Scientist: This site on YceD, the large ribosomal RNA subunit accumulation protein from Thioalkalivibrio, mixes acidic side chains with leucines and tryptophans across helices and loops. How does a nanobody cover the oily parts while satisfying the polar groups beside them?

The target sequence is MSRIPVSLDPWQPRARHLEFEGDLRAEELPRLRADALPGHPLRVHAQFQLERGALDEIRLSGTITGELWQTCQRCLQPMAWEFRLEPDAVLLPPEGTPAGMSEGDDFVALEADGLLRPAAWVEEEILLAWPLVPRHADCEPAAGAEFEEGEGAENPFAVLEQLKKGGPDRGGS

The starting nanobody, numbered sequentially rather than by an antibody scheme, is QVQLVESGGALVQPGGSLRLSCAASGFTLSDYVTRWYRQAPGKEREWVAGMSSSGLIKSYEDSVKGRFTISRDDARNTVYLQMNSLKPEDTAVYYCNVVDGPQYWGQGTQVTVSS

In silico complex, binder last:
Amino acid sequence: MSRIPVSLDPWQPRARHLEFEGDLRAEELPRLRADALPGHPLRVHAQFQLERGALDEIRLSGTITGELWQTCQRCLQPMAWEFRLEPDAVLLPPEGTPAGMSEGDDFVALEADGLLRPAAWVEEEILLAWPLVPRHADCEPAAGAEFEEGEGAENPFAVLEQLKKGGPDRGGS
Amino acid sequence: QVQLVESGGALVQPGGSLRLSCAASGFTLSDYVTRWYRQAPGKEREWVAGMSSSGLIKSYEDSVKGRFTISRDDARNTVYLQMNSLKPEDTAVYYCNVVDGPQYWGQGTQVTVSS
Repeated sequence: MSRIPVSLDPWQPRARHLEFEGDLRAEELPRLRADALPGHPLRVHAQFQLERGALDEIRLSGTITGELWQTCQRCLQPMAWEFRLEPDAVLLPPEGTPAGMSEGDDFVALEADGLLRPAAWVEEEILLAWPLVPRHADCEPAAGAEFEEGEGAENPFAVLEQLKKGGPDRGGS
Repeated sequence: QVQLVESGGALVQPGGSLRLSCAASGFTLSDYVTRWYRQAPGKEREWVAGMSSSGLIKSYEDSVKGRFTISRDDARNTVYLQMNSLKPEDTAVYYCNVVDGPQYWGQGTQVTVSS
């Protein structure tokens, strides 16, 4: 069991099976840290393996667990999101798509340098799995708060503008 | 103005294909995770596909793997969902979604696959 590296070349010829496990620090997860409620724990643990198949394809799979905090959309109080993700995907080499192995799979493409960056990959997997409607199982609606379950956004412009600024609404549109 | 607008929904026969578009204006789509969701009548909204901000990670709900492809054209600031081999159970309103903490949605586009 090896510690999680900053980067690795998945096609190095030395092994057909590579396995890594460890905690990722918030400094390695800048987008999650920006999106999570400040002042609350951000904990991420990842275990993953790279396995080379008979057609020289590489499969990336593992378990990503942890906790981050969000604002409950019903009561507007902090809530923990405890997550367990089990990604399972085929790595795409920089210069192409594996022939005959794309059907029914998820994919992770590498950057042009051909390296996997595990912290960035883990962060993107968590962001992809972000809850549809973050709320406590049992809570009371905050005064004046509306929970818009199943409705489309009425004014996406104002909220999206606030998010591009990287913080909660501070009186800007 | 910041805006997400879906288009491309239509009535199609089983086995057919459609490409949905979600055009973004007022922000750079590649700065965010983008997702497609769908909601059939009487059902909860369900995740269909997602793409990381880098475009390097693409993931799909099991029932659409191999049939649907998410992609993005950065020059047009637009994310796509290419839907092939459509089935009646794919009938739903399809929504694009942008994630950066709070979530943002388009208005939806209706896809109907006649049986």

Colleague: Every structure and binding outcome here is a prediction, with no measured affinity behind it. In the starting model, the binder's CDR2 lies along the target's loop from Asp106 to Leu110 and the helix bearing Glu124 and Leu128. CDR1, CDR3 and the framework meet target residues Leu127 to Leu132.

Scientist: Describe how the R35F design, in CDR1, binds compared with the start.

Colleague: It is predicted to bind far more weakly. The binder's Arg35 hydrogen-bonds to the backbone of target Leu128 and Trp130 and rests against Trp130. Phenylalanine cannot donate those bonds, which may be why no reliable pose emerges.

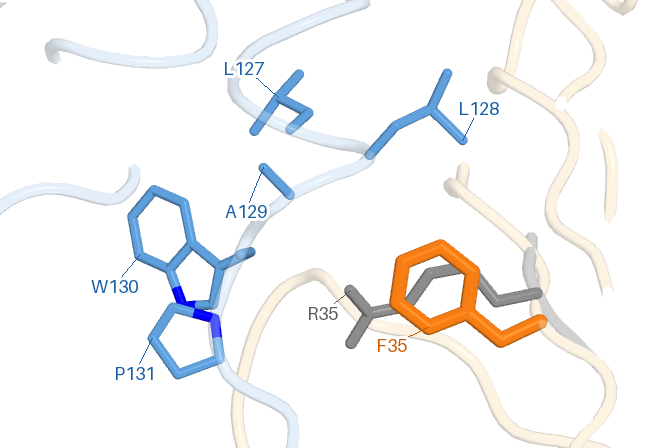
R35F near target Leu128 and Trp130, with the old side chain gray, the new one orange and target residues blue. These views use one predicted model apiece and draw its polar contacts as dashes; the description keeps to bonds found in a majority of the models.

Scientist: Would I57M, in CDR2, bind more weakly or more strongly?

Colleague: More weakly, by prediction, so the start remains the current lead. The binder's Ile57 sits against target Val108, Trp121, Glu125 and Leu128. Methionine keeps these and reaches Glu124 as the pose shifts, so the contacts alone don't explain the loss.

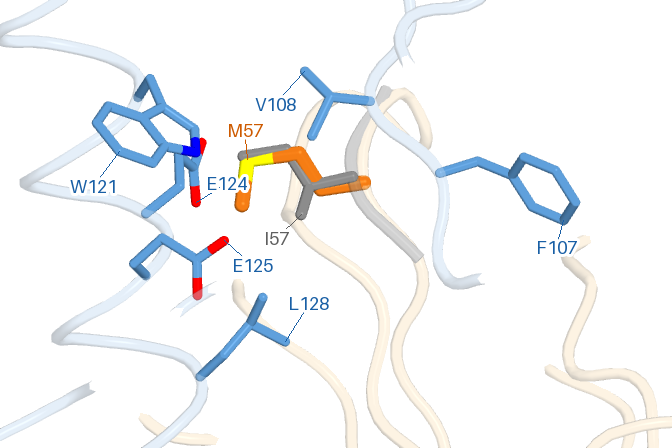
I57M among target Val108, Trp121, Glu124, Glu125 and Leu128.

Scientist: Would Q103L, in CDR3, be a gain or a loss?

Colleague: A predicted gain, and it becomes the current lead. The binder's Gln103 hydrogen-bonds to the backbone of target Pro131. In a shifted pose, leucine instead lies against target Leu132 and Val133, suggesting that nonpolar contact is worth more here than that bond.

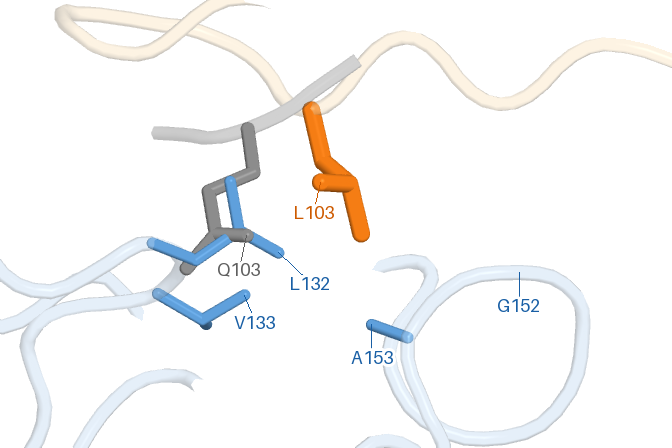
Q103L near target Leu132 and Val133, with the old binder laid onto the new pose.

Scientist: How do S52H and I57T together alter recognition by CDR2?

Colleague: Predicted recognition improves, and both replacements join the lead. The binder's Ser52 contacts target Glu124, whereas histidine spreads across Trp121, Glu124, Glu125 and Leu128 and hydrogen-bonds to Glu125. Thr57 gives up isoleucine's helix contacts, keeps target Val108 and bonds to the backbone of Ala109. The pose moves, trading several other hydrogen bonds. The smaller threonine may make room for the ring, but neither replacement can be credited alone.

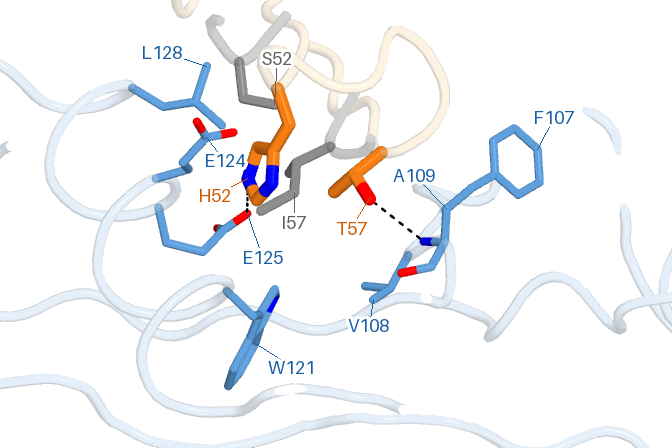
S52H and I57T near target Val108, Ala109, Trp121 and Glu125.

Scientist: Describe how L56R, also in CDR2, binds compared with the current lead.

Colleague: It is predicted to bind more tightly and is carried forward. Like leucine, the binder's Arg56 rests on target Ala109, but it adds a hydrogen bond to the backbone of Leu110. The pose also shifts, bringing framework Tyr60 and Gly66 against the target loop around Gly104. Both effects may contribute.

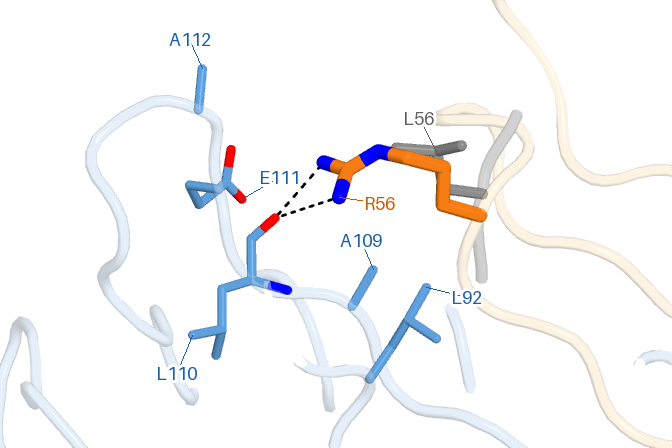
L56R beside target Ala109, Leu110 and Glu111.

Scientist: Would Y32K, in CDR1, bind more weakly or more strongly?

Colleague: Probably neither; the predictions are roughly equal, and the lead stays. Tyrosine and lysine both only graze target Arg31, so little seems to depend on this side chain.

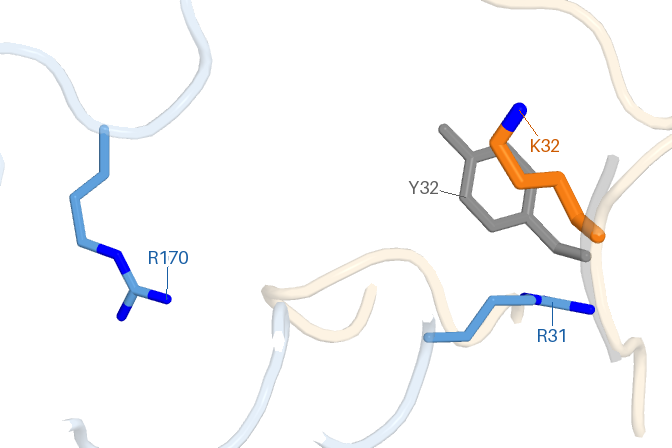
Y32K with target Arg31 and Arg170.

Scientist: Would H52N in CDR2, with V99T in CDR3, be a gain or a loss?

Colleague: A large predicted loss, with no dependable pose. In the lead, His52 covers the target helix and Val99 touches target Leu127 and Trp130. Asparagine lacks the ring and threonine makes a nonpolar contact more polar, though their effects cannot be separated here.

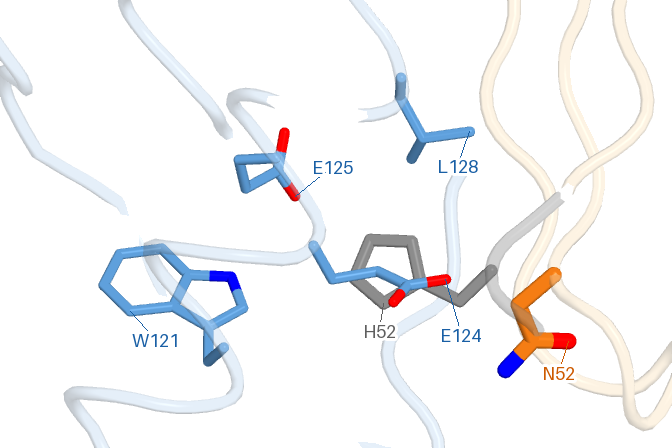
H52N near target Trp121, Glu124, Glu125 and Leu128.

Scientist: How does T57D alter recognition?

Colleague: It worsens sharply in the prediction. Aspartate keeps threonine's contact with target Val108 and its bond to the Ala109 backbone, while the binder's His52 loses touch with target Trp121. A likely cost is placing a negative charge beside nonpolar groups and near target Glu125.

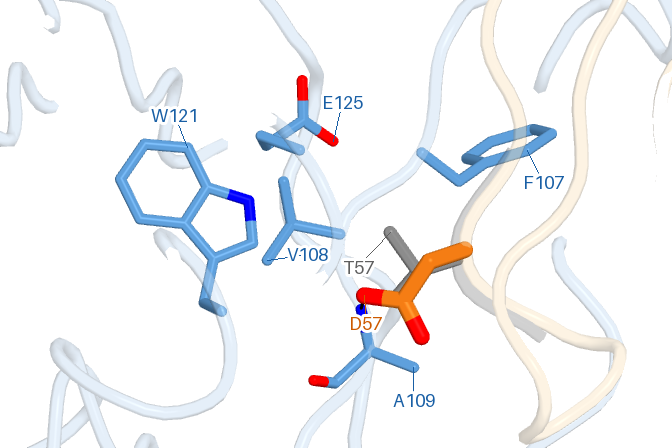
T57D near target Val108, Ala109, Trp121 and Glu125.

Scientist: Describe how R35L binds compared with the lead.

Colleague: Far more weakly, the prediction says, and it finds no convincing pose. Leucine might mimic arginine's packing against target Leu128, but cannot bond to the backbone there or at Trp130. As with phenylalanine, a hydrophobic side chain seems insufficient.

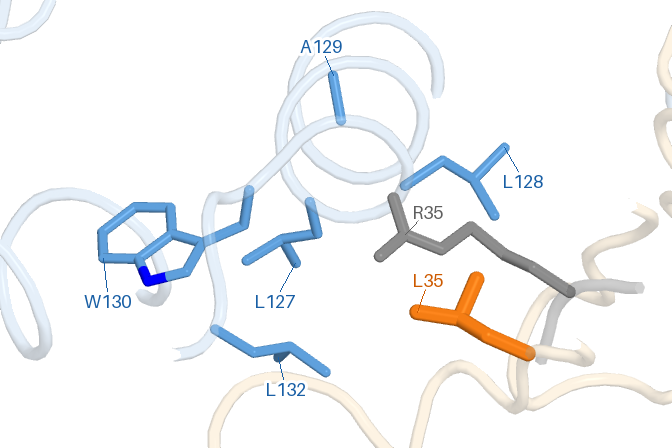
R35L near target Leu127, Leu128 and Trp130.

Scientist: Would M51I with R56Y, both in CDR2, bind more weakly or more strongly?

Colleague: Much more weakly, by prediction, without a trustworthy pose. The binder's Met51 only brushes target Leu128, while Arg56 bonds to the Leu110 backbone. Tyrosine may not reproduce that bond, or branched isoleucine may disturb the loop's base; either could be responsible.

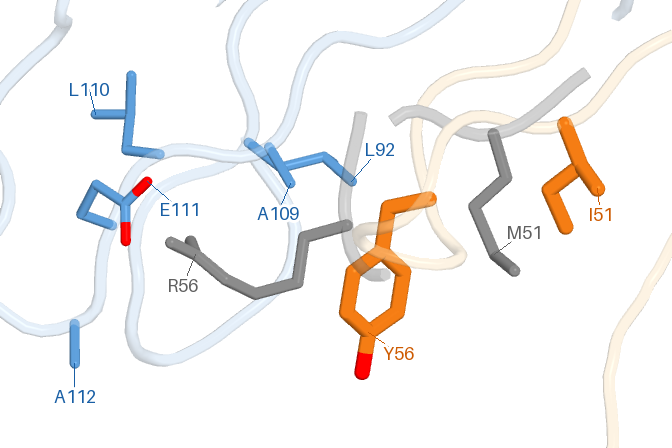
The M51I and R56Y design near target Ala109, Leu110 and Glu111.

Scientist: Would H52K be a gain or a loss?

Colleague: A large predicted loss, again with no settled pose. Lysine might seem suited to target Glu124 and Glu125, but histidine also fits against Trp121 and Leu128. A flexible charged chain presumably cannot replace that combination of shape and hydrogen bonding.

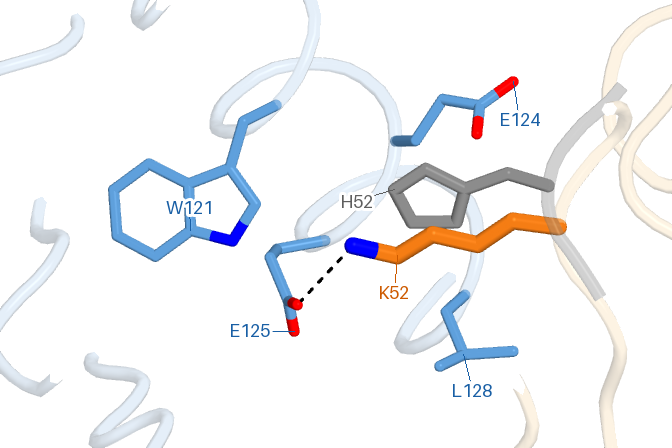
H52K near target Trp121, Glu124, Glu125 and Leu128.

Scientist: How does G26S, in CDR1, alter recognition?

Colleague: Predicted recognition is essentially unchanged, so the lead keeps glycine. The pose shifts, but neither residue makes lasting contact with the target.

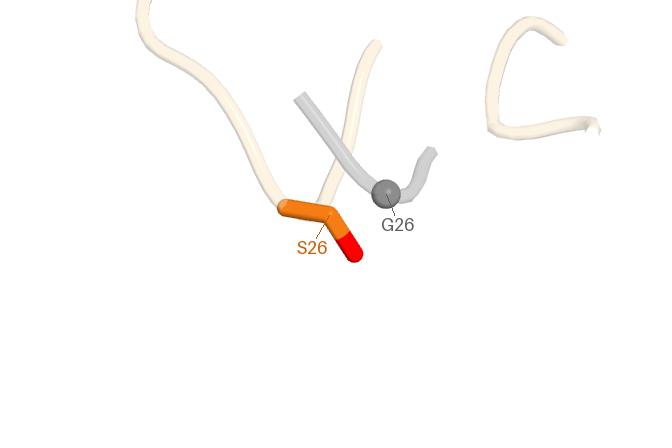
G26S, with no target residue close enough to draw.

Scientist: Describe how R35I with K58R, in CDR2, binds compared with the lead.

Colleague: It is predicted to bind more weakly. Ile35 still touches target Leu128 but loses arginine's backbone bonds, while Arg58 preserves lysine's main-chain pairing with target Phe107. In the shifted pose, the binder's Trp47 bonds to the Leu128 backbone, perhaps compensating in part. Losing Arg35 is the likelier cause, though this pair doesn't isolate it.

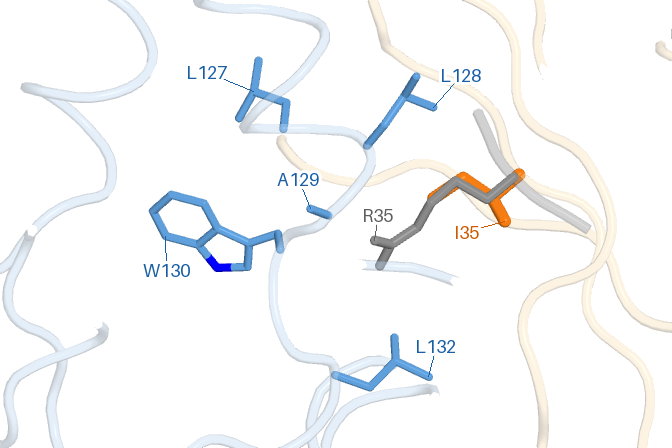
R35I near target Leu128, Trp130 and Leu132.

Scientist: Would D31Q, in CDR1, bind more weakly or more strongly?

Colleague: Roughly the same, by prediction, and it isn't kept. The binder's Asp31 scarcely reaches target Arg31, as does glutamine, so there is apparently no substantial charge pairing to lose.

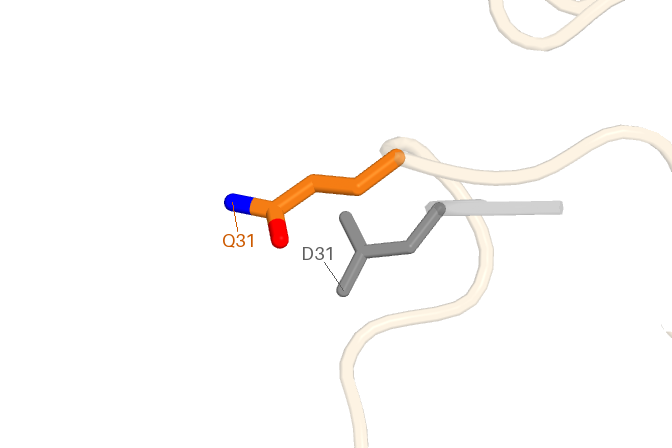
D31Q, with no target residue close enough to draw.

Scientist: Would V99G with Y104K, both in CDR3, be a gain or a loss?

Colleague: Neither is predicted, so the lead stands. Glycine gives up most of valine's contact with target Leu127 and Trp130, but the pose shifts and the binder's Asp100 meets Leu127, possibly making up for it. Lys104 loses only tyrosine's faint contact with target Arg170.

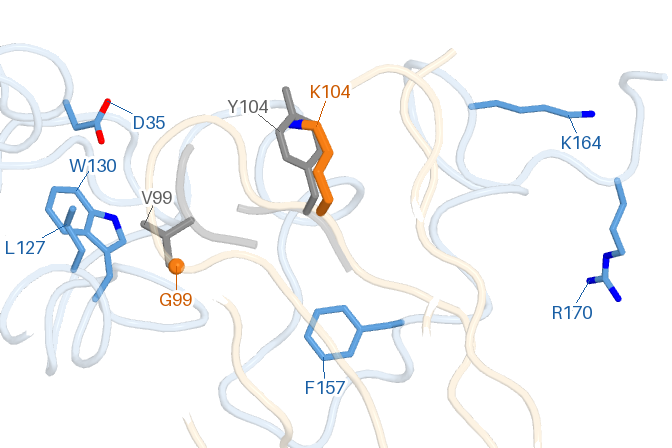
V99G and Y104K with target Leu127, Trp130 and Arg170.

Scientist: How does P102R, in CDR3, alter recognition?

Colleague: Hardly at all in the prediction, and proline stays. Neither side chain engages the target steadily, so the added charge seems to find no partner.

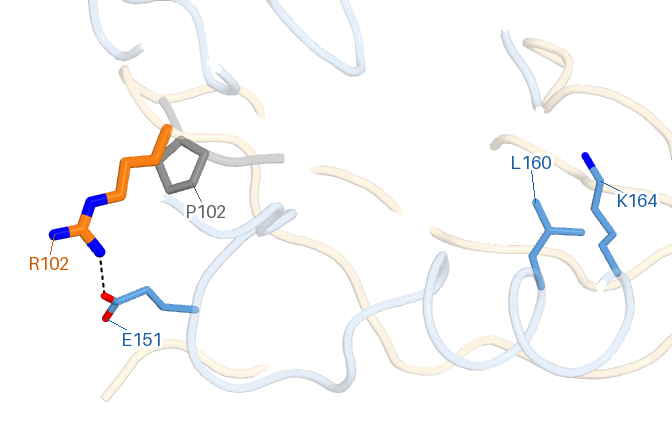
P102R with target Glu151, Leu160 and Lys164.

Scientist: Describe how M51V with T57F binds compared with the lead.

Colleague: It is predicted to bind far more weakly, with no credible pose. Phenylalanine removes threonine's hydroxyl near the target's Ala109 backbone and may crowd Val108. Valine replaces the binder's marginally contacting Met51 and could affect loop support, so the cause remains ambiguous.

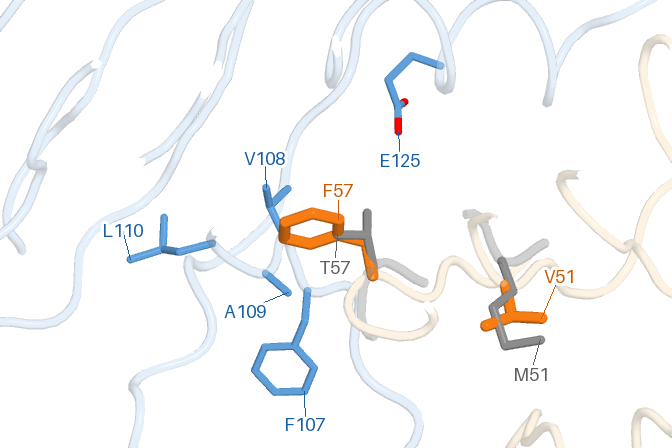
The M51V and T57F design laid onto the earlier pose, near target Val108, Ala109 and Glu125.

Scientist: Would L103I bind more weakly or more strongly?

Colleague: Probably neither; predicted binding is similar, and leucine stays. Both side chains lie against target Trp130 and Leu132, suggesting that this patch accepts either shape. A pose shift lets the binder's His52 bond to target Glu124, without evident benefit.

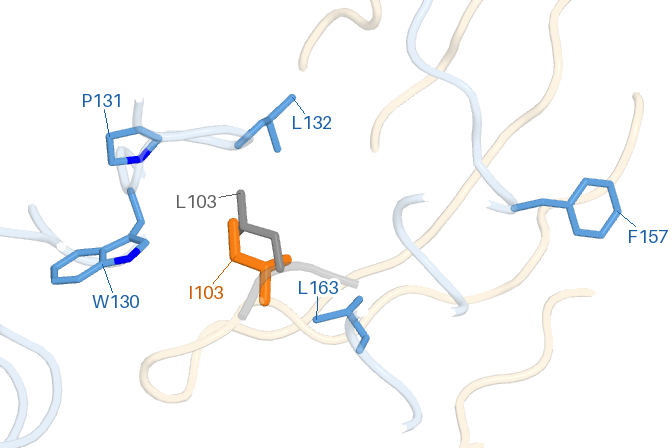
L103I near target Trp130, Pro131 and Leu132.

Scientist: Which design comes out best overall?

Colleague: The one carrying S52H, L56R, I57T and Q103L. It is predicted to bind far better than the start, with a confidently modelled interface.

Its sequence is QVQLVESGGALVQPGGSLRLSCAASGFTLSDYVTRWYRQAPGKEREWVAGMHSSGRTKSYEDSVKGRFTISRDDARNTVYLQMNSLKPEDTAVYYCNVVDGPLYWGQGTQVTVSS

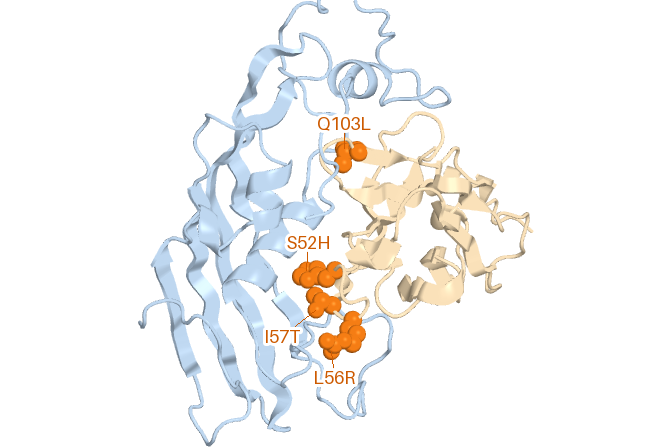
The final complex, with the target pale blue, the binder pale orange and side chains that differ from the start as orange spheres.

Scientist: So what does this target want from a binder?

Colleague: The predictions favor hydrogen bonds to exposed target backbone, surrounded by well-fitted packing. On the binder, that means Arg35 reaching the backbone of target Leu128 and Trp130, and Arg56 reaching that of Leu110. They favor His52 against the helix at target Trp121 and Glu125, paired with small, neutral Thr57 beside target Val108 and Ala109. Binder position 103 suits leucine or isoleucine, joining framework Tyr37 and Trp105 around target Leu132. The model also retains main-chain pairing from binder position 58 to target Phe107, and a salt bridge from binder Lys65 to target Asp106.

The predictions disfavor hydrophobic replacements for the binder's Arg35, lysine at 52, and aspartate or methionine at 57. Asparagine at 52, tyrosine at 56, phenylalanine at 57 and branched residues at 51 are suspect, but appear only in paired replacements. The changes at binder positions 26, 31, 32 and 102, which have little or no target contact, make little predicted difference.